Target, a 23S rRNA (uridine(2479)-2'-O)-methyltransferase from Bacteroidota: MITKIDSPNNQLIKEVLNLQLKSKERKKTGKILIEGLKEISLAIKFNVSIEKILFCPEIIDLDSVKELIGEQYHLAGKYELSKKAFSKISYRETTGGIVVIAKALSISLTDIKVDRKSLFIILESVEKPGNLGAIARIADAAQVDAIIVCNPLSDVYNPNAIRASLGCVFSVKIANSDTDSVLKWLKENNITSYAAELQATEFYHNCDFSRSSAIVFGTEAFGLSQKWIDSADKRIKIPMLGSIDSLNVANSVAIITFEARRQLNFLV

Starting binder, a nanobody (VHH): QVQLQESGGGLVQAGGSLRLSCAASGNSFSNYEMGWYRQAPGKEREFVAAINTDGITNYADSVKGRFTISRDNAKNTVYLQMNSLKPEDTAVYYCASLQSGYWGQGTQVTVSS

Modelled complex:
Amino acid sequence: MITKIDSPNNQLIKEVLNLQLKSKERKKTGKILIEGLKEISLAIKFNVSIEKILFCPEIIDLDSVKELIGEQYHLAGKYELSKKAFSKISYRETTGGIVVIAKALSISLTDIKVDRKSLFIILESVEKPGNLGAIARIADAAQVDAIIVCNPLSDVYNPNAIRASLGCVFSVKIANSDTDSVLKWLKENNITSYAAELQATEFYHNCDFSRSSAIVFGTEAFGLSQKWIDSADKRIKIPMLGSIDSLNVANSVAIITFEARRQLNFLV
Amino acid sequence: QVQLQESGGGLVQAGGSLRLSCAASGNSFSNYEMGWYRQAPGKEREFVAAINTDGITNYADSVKGRFTISRDNAKNTVYLQMNSLKPEDTAVYYCASLQSGYWGQGTQVTVSS
């Protein structure tokens, strides 16, 4: 059954707007909002559970919705919006006429398979959704085994991060945890940790990433905490040959992560 | 990853009942949305019933009121109770995970008139 929604003041529209705008609402409900054909397609491919489908028939036909959503179409709530109602919830003017409400993925450290050549990215915190999105794209491109965020309340699937990643937040495993749990997990699994730190004396390209490795990054504003600097097995840096002493965090992730992949001749 | 095995099919007279079972192996069955599909010879596979992780269900119009989907997460099993069977219910019935696209091998249900 498809429910028709004509009014932009409908309660479902208010629910979508709350999920779009309020991190607290996403955390409280465990629900996320996905807009865009590519982003939804990746979410489906990586088994994100779709709760509600909101589409505008003036923009996207029902057969295209069914093809995009696949078998989950049978259980998902289906809502046909007027163009006026849909314009209230469309974040991008070039949207494909569809928005979904889905369940946030919940990936724990125990869900992450570790083998002898695994590569992980650890973020002590995430200041900006755009940085997380960029890092997710890098992790997807390099086939990183997981991203681990050391903040259990991190809003990993906020709409800005999903958009900035082009949906790669779904194609890469992202676990929220805390520093103490991650440090214990690294030790238990014999994963060598490398803290990316400006005061390090060892250059990243001299490190051996051919065994199970985790590269740890802090924020642009504060870098890594002393706890991570002291606790990591090694401290590394990118040689800065010019006038500035640091790069954007996503650029640093790309450089070090792809060196790790170069060492394996890009065989993952 | 999930491996799915259907059972409980067979021959039954019109108006009769059957219960299909789908045993899931592998990890985290309780996280999967599960469904039943059917395919008659020469026809496209069609949706029959589905159940999410919270026990919310949906049915094809052709089986609504006659079929009941249920799940037992402790036994990693999904069931399809089929009542008031009709000859047009004759098909191979498949169990599937809606998210992952894993399918069972199918079990034959034949309803004689």
């Amino acid at each position: 059954m498809i429910t028709k929604i004509d009014s932009p003041n409908n309660q479902l529209i208010k629910e979508v707007l709350n999920l779009q705008l309020k991190s607290k609402e996403r955390k409280k409900t465990g629900k996320i909002l996905i807009e865009g054909l590519k982003e939804i397609s990746l979410a489906i491919k990586f088994n994100v559970s779709i709760e509600k489908i909101l589409f505008c028939p003036e923009i996207i036909d029902l057969d295209s919705v069914k093809e995009l959503i696949g078998e989950q179409y049978h259980l998902a709530g289906k809502y046909e919006l007027s163009k006026k109602a849909f314009s209230k919830i469309s974040y991008r003017e070039t949207t494909g006429g569809i928005v979904v409400i889905a369940k946030a993925l919940s990936i724990s450290l125990t869900d992450i398979k570790v083998d002898r050549k695994s590569l992980f990215i650890i973020l002590e915190s995430v200041e900006k959704p755009g940085n997380l999105g960029a890092i997710a794209r890098i992790a997807d491109a390099a086939q990183v085994d997981a991203i681990i965020v050391c903040n259990p309340l991190s809003d990993v699937y906020n709409p800005n991060a999903i958009r900035a990643s082009l949906g790669c937040v779904f194609s890469v495993k992202i676990a929220n945890s805390d520093t103490d749990s991650v440090l214990k997990w690294l030790k238990e699994n014999n994963i060598t940790s490398y803290a990316a730190e400006l005061q390090a004396t060892e250059f990243y390209h001299n490190c051996d990433f051919s065994r199970s490795s985790a590269i740890v990054f802090g924020t642009e504003a504060f870098g890594l905490s002393q706890k991570w600097i002291d606790s990591a097995d090694k401290r590394i840096k990118i040689p800065m040959l010019g006038s500035i002493d640091s790069l954007n965090v996503a650029n640093s992730v790309a450089i070090i992560t792809f060196e790790a992949r170069r060492q394996l001749n890009f065989l993952v | 990853q999930v491996q799915l095995q259907e059972s409980g099919g067979g021959l039954v007279q019109a108006g009769g009942s059957l219960r299909l079972s789908c045993a899931a192996s592998g990890n985290s069955f309780s996280n999967y949305e599960m469904g039943w599909y059917r395919q008659a010879p020469g026809k496209e596979r069609e949706f029959v019933a589905a159940i999410n992780t919270d026990g919310i269900t949906n049915y094809a119009d052709s089986v609504k009121g006659r079929f009941t989907i249920s799940r037992d997460n402790a036994k990693n099993t999904v069931y399809l109770q089929m009542n008031s069977l009709k000859p047009e219910d004759t098909a191979v019935y498949y169990c599937a995970s809606l998210q992952s696209g894993y399918w069972g091998q199918g079990t034959q249900v034949t309803v004689s008139s």

The site centres on the target's helical residues Glu71, Gln72, His74 and Leu75, and extends to loop residues Asn47 and Ser49 and strand residue Lys103. The binder meets the helix with framework Tyr37 and Phe47 and with side chains from all three CDRs, while its Asp54 forms a salt bridge with Lys103. Numbering is sequential along each chain. Replacements always refer to the binder, and their contact partners to the target. All structures and binding effects are computed, not measured.

Trial 1 applies N58R/Q99N to the starting design, the initial parent. Asn58 in CDR2 hydrogen-bonds to the target's His74 backbone, and Gln99 in CDR3 rests against Asn47 and Gln72. The variant shows greatly reduced predicted binding, and no reliable pose emerges. A long arginine may be unable to reproduce the short-range backbone bond, although the two effects cannot be separated.

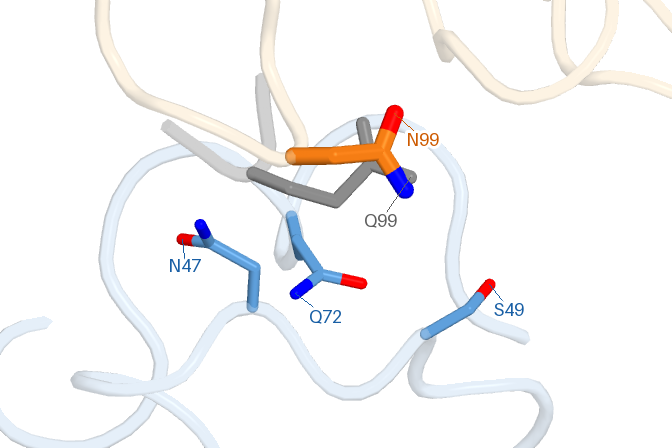
Q99N overlaid on the parent's pose near target Asn47, Ser49 and Gln72, with the old side chain gray, the new one orange and target residues blue. In every panel, a dashed line is a polar contact in that particular model; the text goes by what most predictions agree on, which may be fewer bonds.

Trial 2 tests E33G/T57V/L98G. Glu33 in CDR1 hydrogen-bonds to Ser49 and contacts Leu75, Thr57 grazes Leu75, and Leu98 in CDR3 lies against Glu71, Gln72 and Leu75. Per the model, binding moves sharply downward. The complex is poorly defined, plausibly because two glycines strip away much of the surface covering the target helix.

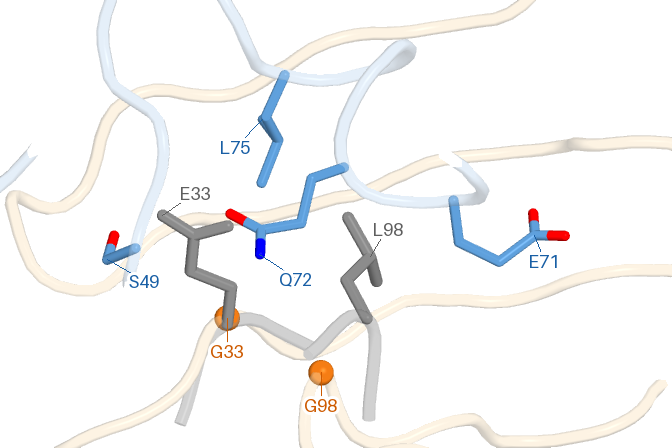
L98G and E33G overlaid on the parent's pose, with target Ser49, Glu71, Gln72 and Leu75.

Trial 3 introduces N31T/S100G. Asn31 has no lasting target contact, and Ser100 only brushes Asn47. With both applied, binding is predicted to be enhanced, and this variant becomes the parent. Thr31 remains out of contact, while the Gly100 backbone hydrogen-bonds to Asn47. Glycine's flexibility may let CDR3 settle toward the target loop, though neither replacement is tested alone.

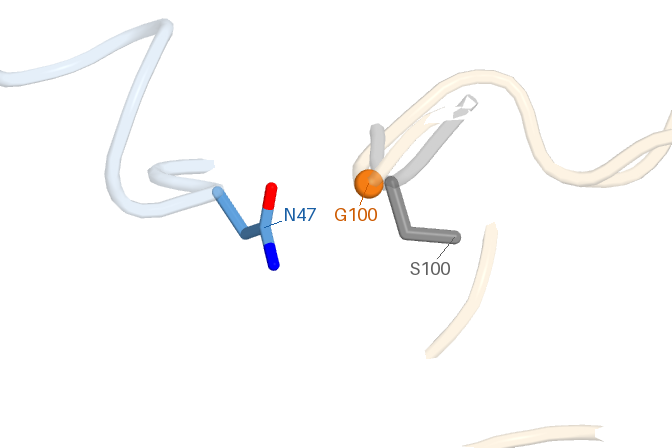
S100G beside target Asn47.

Trial 4 makes T57N/L98V, altering the marginal contact with Leu75 and the leucine that spans Glu71, Gln72 and Leu75. Bearing these replacements, the binder is expected to bind much less strongly. Its placement is uncertain. Valine is hydrophobic too, but is shorter and may not reach across the helix.

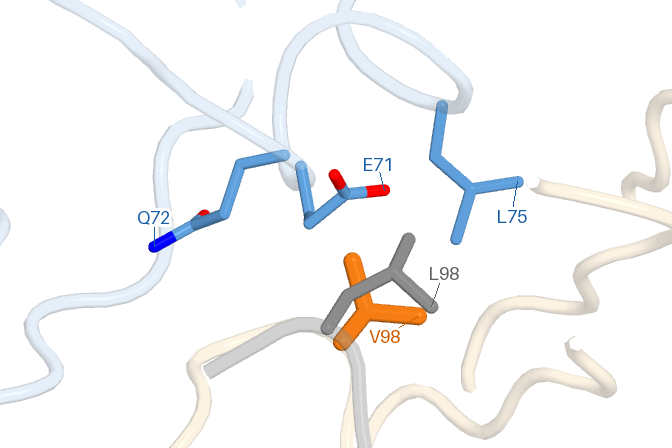
L98V with target Glu71, Gln72 and Leu75.

Trial 5 combines A50Q/L98M/G100S. Ala50 in CDR2 sits against Leu75, Leu98 covers the helix, and Gly100 supplies the backbone bond to Asn47. Predicted affinity is greatly diminished versus the parent, with no dependable pose. Serine at 100 was compatible with the starting complex, so suspicion falls mainly on the larger, polar glutamine and the more flexible methionine.

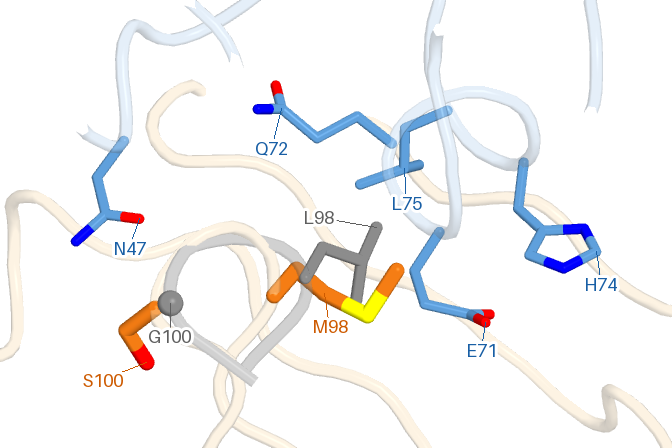
L98M and G100S overlaid on the parent's pose, with target Asn47, Glu71, Gln72, His74 and Leu75.

Trial 6 places A50F/I51Y in CDR2, where Ala50 contacts Leu75 and Ile51 scarcely reaches it. The variant shows far weaker modelled binding and cannot be positioned with confidence. Aromatic rings often pair well with leucine, but here they may crowd a space that fits a methyl group, or disturb the binder's fold.

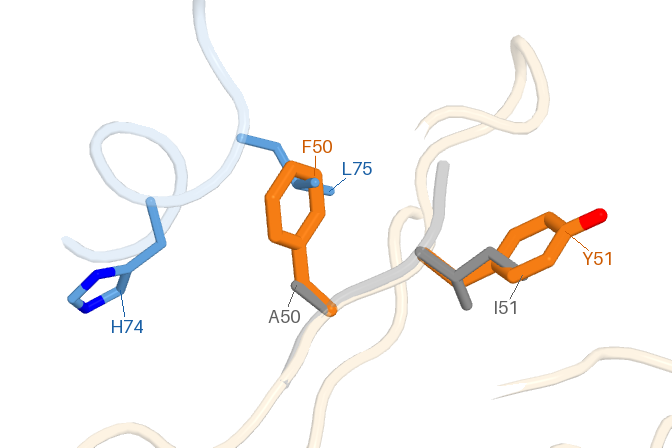
A50F and I51Y overlaid on the parent's pose, with target His74 and Leu75.

Trial 7 applies L98P/Q99D to the CDR3 pair that together touches Asn47, Glu71, Gln72 and Leu75. Computed binding moves steeply downward, and the binding mode is unresolved. Proline may distort the loop, and aspartate brings a negative charge toward a surface that already carries the target's Glu71.

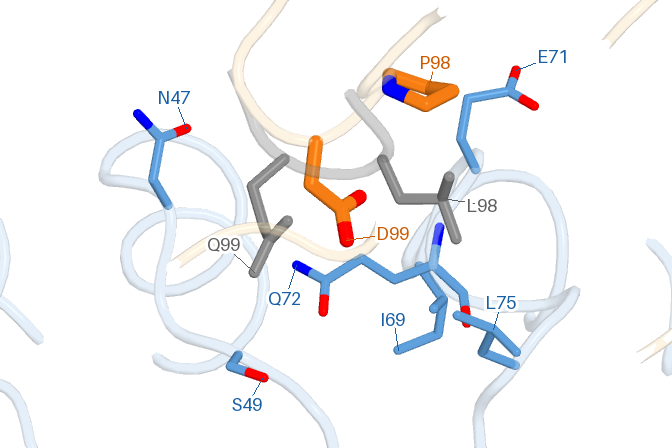
Q99D and L98P overlaid on the parent's pose, with target Asn47, Ser49, Ile69, Glu71, Gln72 and Leu75.

Trial 8 tests A50I/L98V/G100P, replacing two side chains that contact Leu75 and the glycine bonded to Asn47. With these applied, binding is predicted to be severely reduced. No trustworthy pose results. Branched side chains could fit the helix poorly, and proline both stiffens the backbone and removes its amide hydrogen.

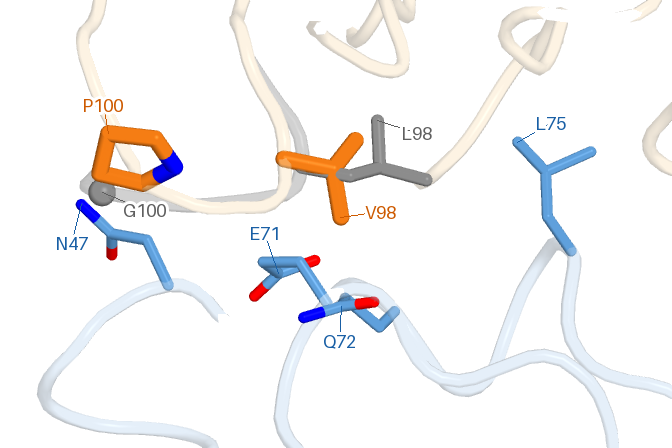
L98V and G100P overlaid on the parent's pose, with target Asn47, Glu71, Gln72 and Leu75.

Trial 9 introduces Q99N/G100Y/G101R. Gln99 contacts Asn47 and Gln72, Gly100 bonds to Asn47, and Gly101 has no persistent partner. Bearing these replacements, the binder is predicted to bind far more strongly, and it becomes the parent.

Asn99 stays against Gln72 and hydrogen-bonds to Ser49 and the Asn47 backbone, while Tyr100 leans on Asn47. Arg101 bonds to Asn47 and to the backbone of Ile44 and Lys45, in a second target helix. Its guanidinium is well suited to donating to exposed carbonyls, and this wider polar network probably underlies the gain, though no single replacement can be credited. Q99N also appeared in trial 1, so that loss likely reflects N58R or the different CDR3 context. Elsewhere, binder Glu33 now packs against Ser49 and Asn52 against Leu75, Leu98 leaves Leu75, and Asp54 approaches the like-charged Glu51.

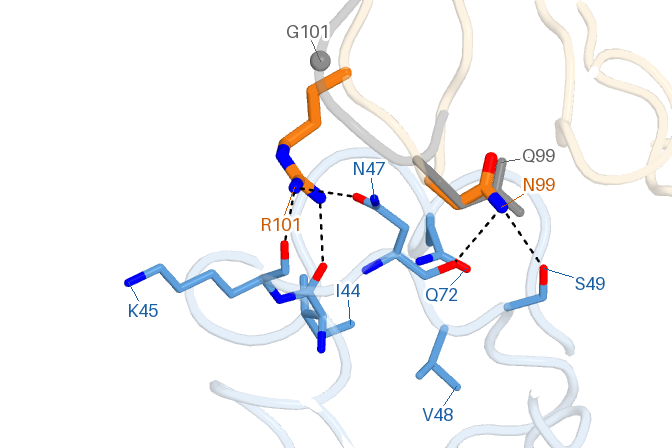
Q99N and G101R with target Ile44, Lys45, Asn47, Val48, Ser49 and Gln72.

Trial 10 makes E33D/Y100L/R101L. Glu33 lies against Ser49 and Leu75, Tyr100 covers Asn47, and Arg101 bonds to Ile44, Lys45 and Asn47. Predicted affinity is greatly diminished. Asp33 hydrogen-bonds to Ser49 and keeps Leu75, but Leu100 shifts to Glu71 and Leu101 merely grazes Lys45. Binder Thr31 and Tyr32 pick up Asn47 and Leu98 regains Leu75, while Tyr37 loses His74 and Asn52 loses Leu75. The new contacts apparently cannot offset the arginine's bonds, which a leucine side chain cannot form.

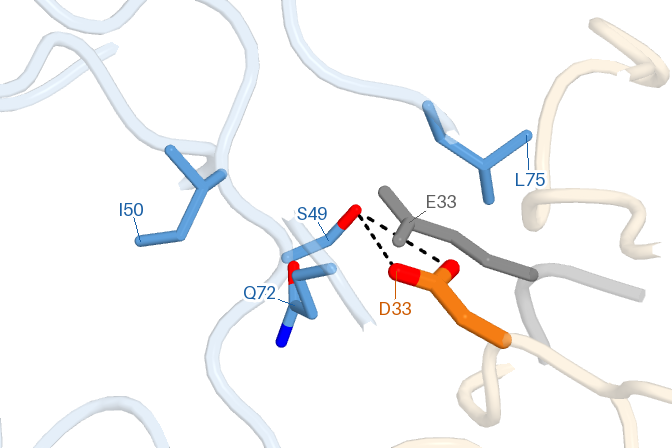
E33D with target Ser49, Ile50, Gln72 and Leu75.

Trial 11 combines T53Y/Y100S/R101P. Thr53 in CDR2 hydrogen-bonds to Lys103, while Tyr100 and Arg101 engage the region around Asn47. The variant shows much lower predicted binding. Tyr53 lies against Ser49 and Lys103 and bonds to Glu51, but the Asp54 salt bridge disappears. Ser100 hardly reaches Asn47, Pro101 has no stable contact, and Asn99 no longer rests on Gln72. Loosening both CDR3 and the Lys103 pairing probably outweighs what the ring adds.

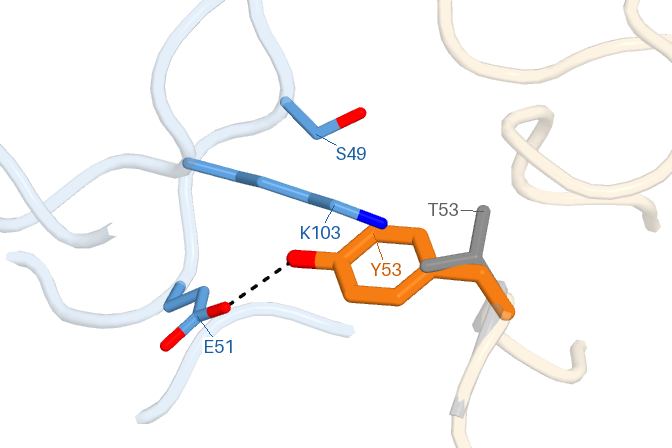
T53Y with target Ser49, Glu51 and Lys103.

Trial 12 applies E33Q/Y100S/R101G, changing the glutamate against Ser49 and Leu75 and both side chains at the Asn47 edge. Per the model, binding moves downward, though less steeply than in the previous two trials. Gln33 keeps Leu75 and bonds to the target's Ile50 backbone, Ser100 only skims Asn47, and Gly101 holds nothing. The lost CDR3 contacts are again the likely cost, perhaps softened by the glutamine bond.

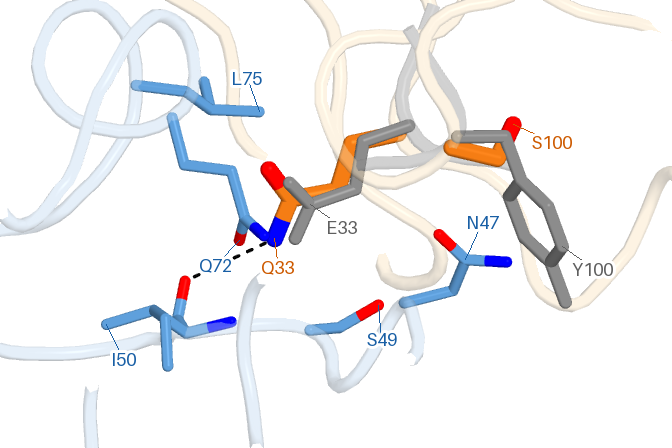
E33Q and Y100S with target Asn47, Ser49, Ile50, Gln72 and Leu75.

Trial 13 tests N52D/L98M/Y100T. Asn52 contacts Leu75, Leu98 contacts Glu71 and Gln72, and Tyr100 contacts Asn47. With these applied, binding is expected to be strongly reduced, and no convincing pose is found. A charge beside the hydrophobic Leu75 could be costly, as could reshaping position 98 or losing the ring.

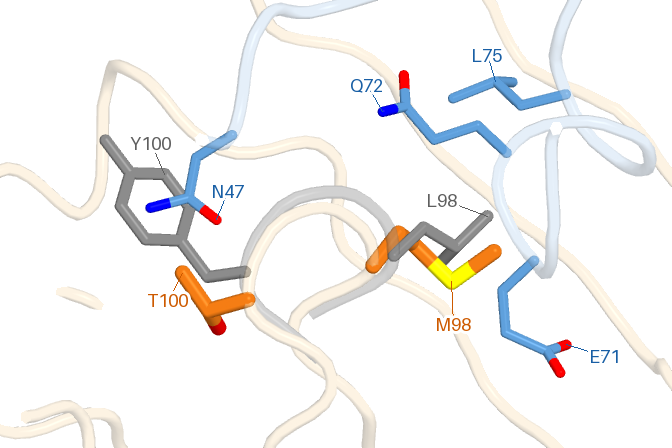
L98M and Y100T overlaid on the parent's pose, with target Asn47, Glu71, Gln72 and Leu75.

Trial 14 introduces A50T/L98I/Y100F at the side chains facing Leu75, the Glu71–Gln72 pair and Asn47, respectively. Bearing them, the binder is modelled to bind much less strongly, and its orientation is unclear. The changes are chemically modest and no contacts explain the loss, but added branching at 50 and 98 may spoil a close fit.

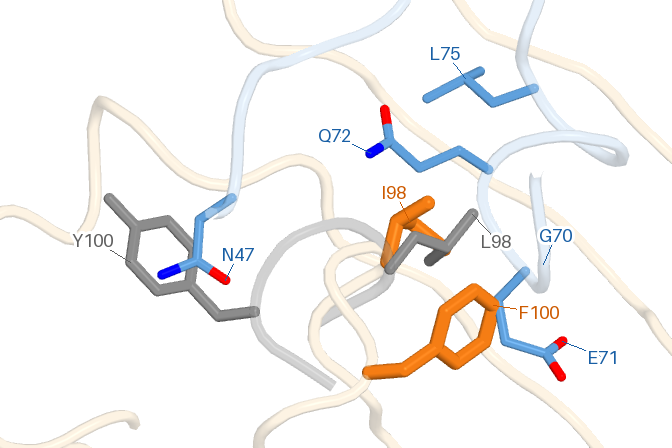
L98I and Y100F overlaid on the parent's pose, with target Asn47, Gly70, Glu71, Gln72 and Leu75.

Trial 15 makes A50P/N99R/Y100F. Ala50 contacts Leu75, Asn99 bonds to Asn47 and Ser49, and Tyr100 rests on Asn47. Predicted affinity is greatly diminished, and the complex is not reliably defined. Proline may disrupt the binder's strand, and arginine may be too long to make asparagine's bonds.

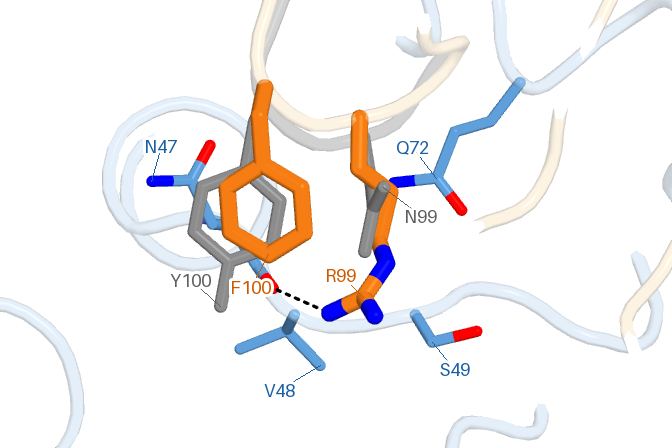
N99R and Y100F with target Asn47, Val48, Ser49 and Gln72.

The best design is that of trial 9, which differs from the start by N31T/Q99N/S100Y/G101R. It has a confidently modelled interface and is predicted to bind far better than the starting binder.

Final binder: QVQLQESGGGLVQAGGSLRLSCAASGNSFSTYEMGWYRQAPGKEREFVAAINTDGITNYADSVKGRFTISRDNAKNTVYLQMNSLKPEDTAVYYCASLNYRYWGQGTQVTVSS

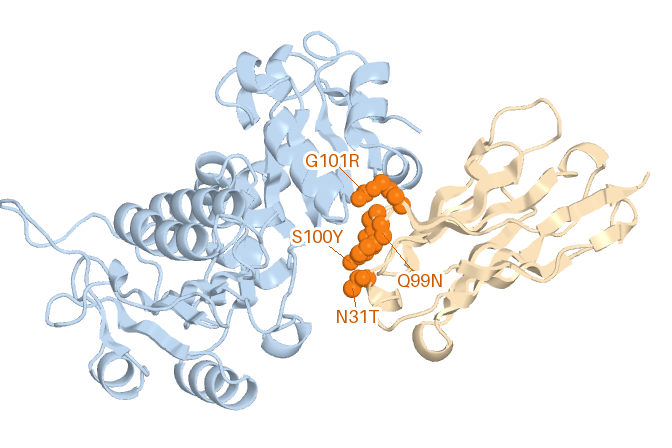
The final complex, with the target pale blue, the binder pale orange and side chains that differ from the start as orange spheres.

The predictions favor a binder that fits closely over the target's Glu71–Leu75 helix. Binder Tyr37 bonds to Glu71 and joins Phe47 against His74, Asn58 bonds to the His74 backbone, and Glu33, Ala50 and Asn52 surround Leu75. Position 50 appears to need a very small side chain, and position 98 a leucine. Every variant altering either lost a reliable pose, although each carried other replacements too.

Around the target's Asn47, the predictions favor a short amide at 99, tyrosine at 100 and a long hydrogen-bond donor, arginine, at 101. At the other edge, Thr53 and the acidic Asp54 hold Lys103. They disfavor bulk or branching at 50, reshaping 98, proline at the positions tried, and giving up the CDR3 hydrogen bonds for small or hydrophobic side chains.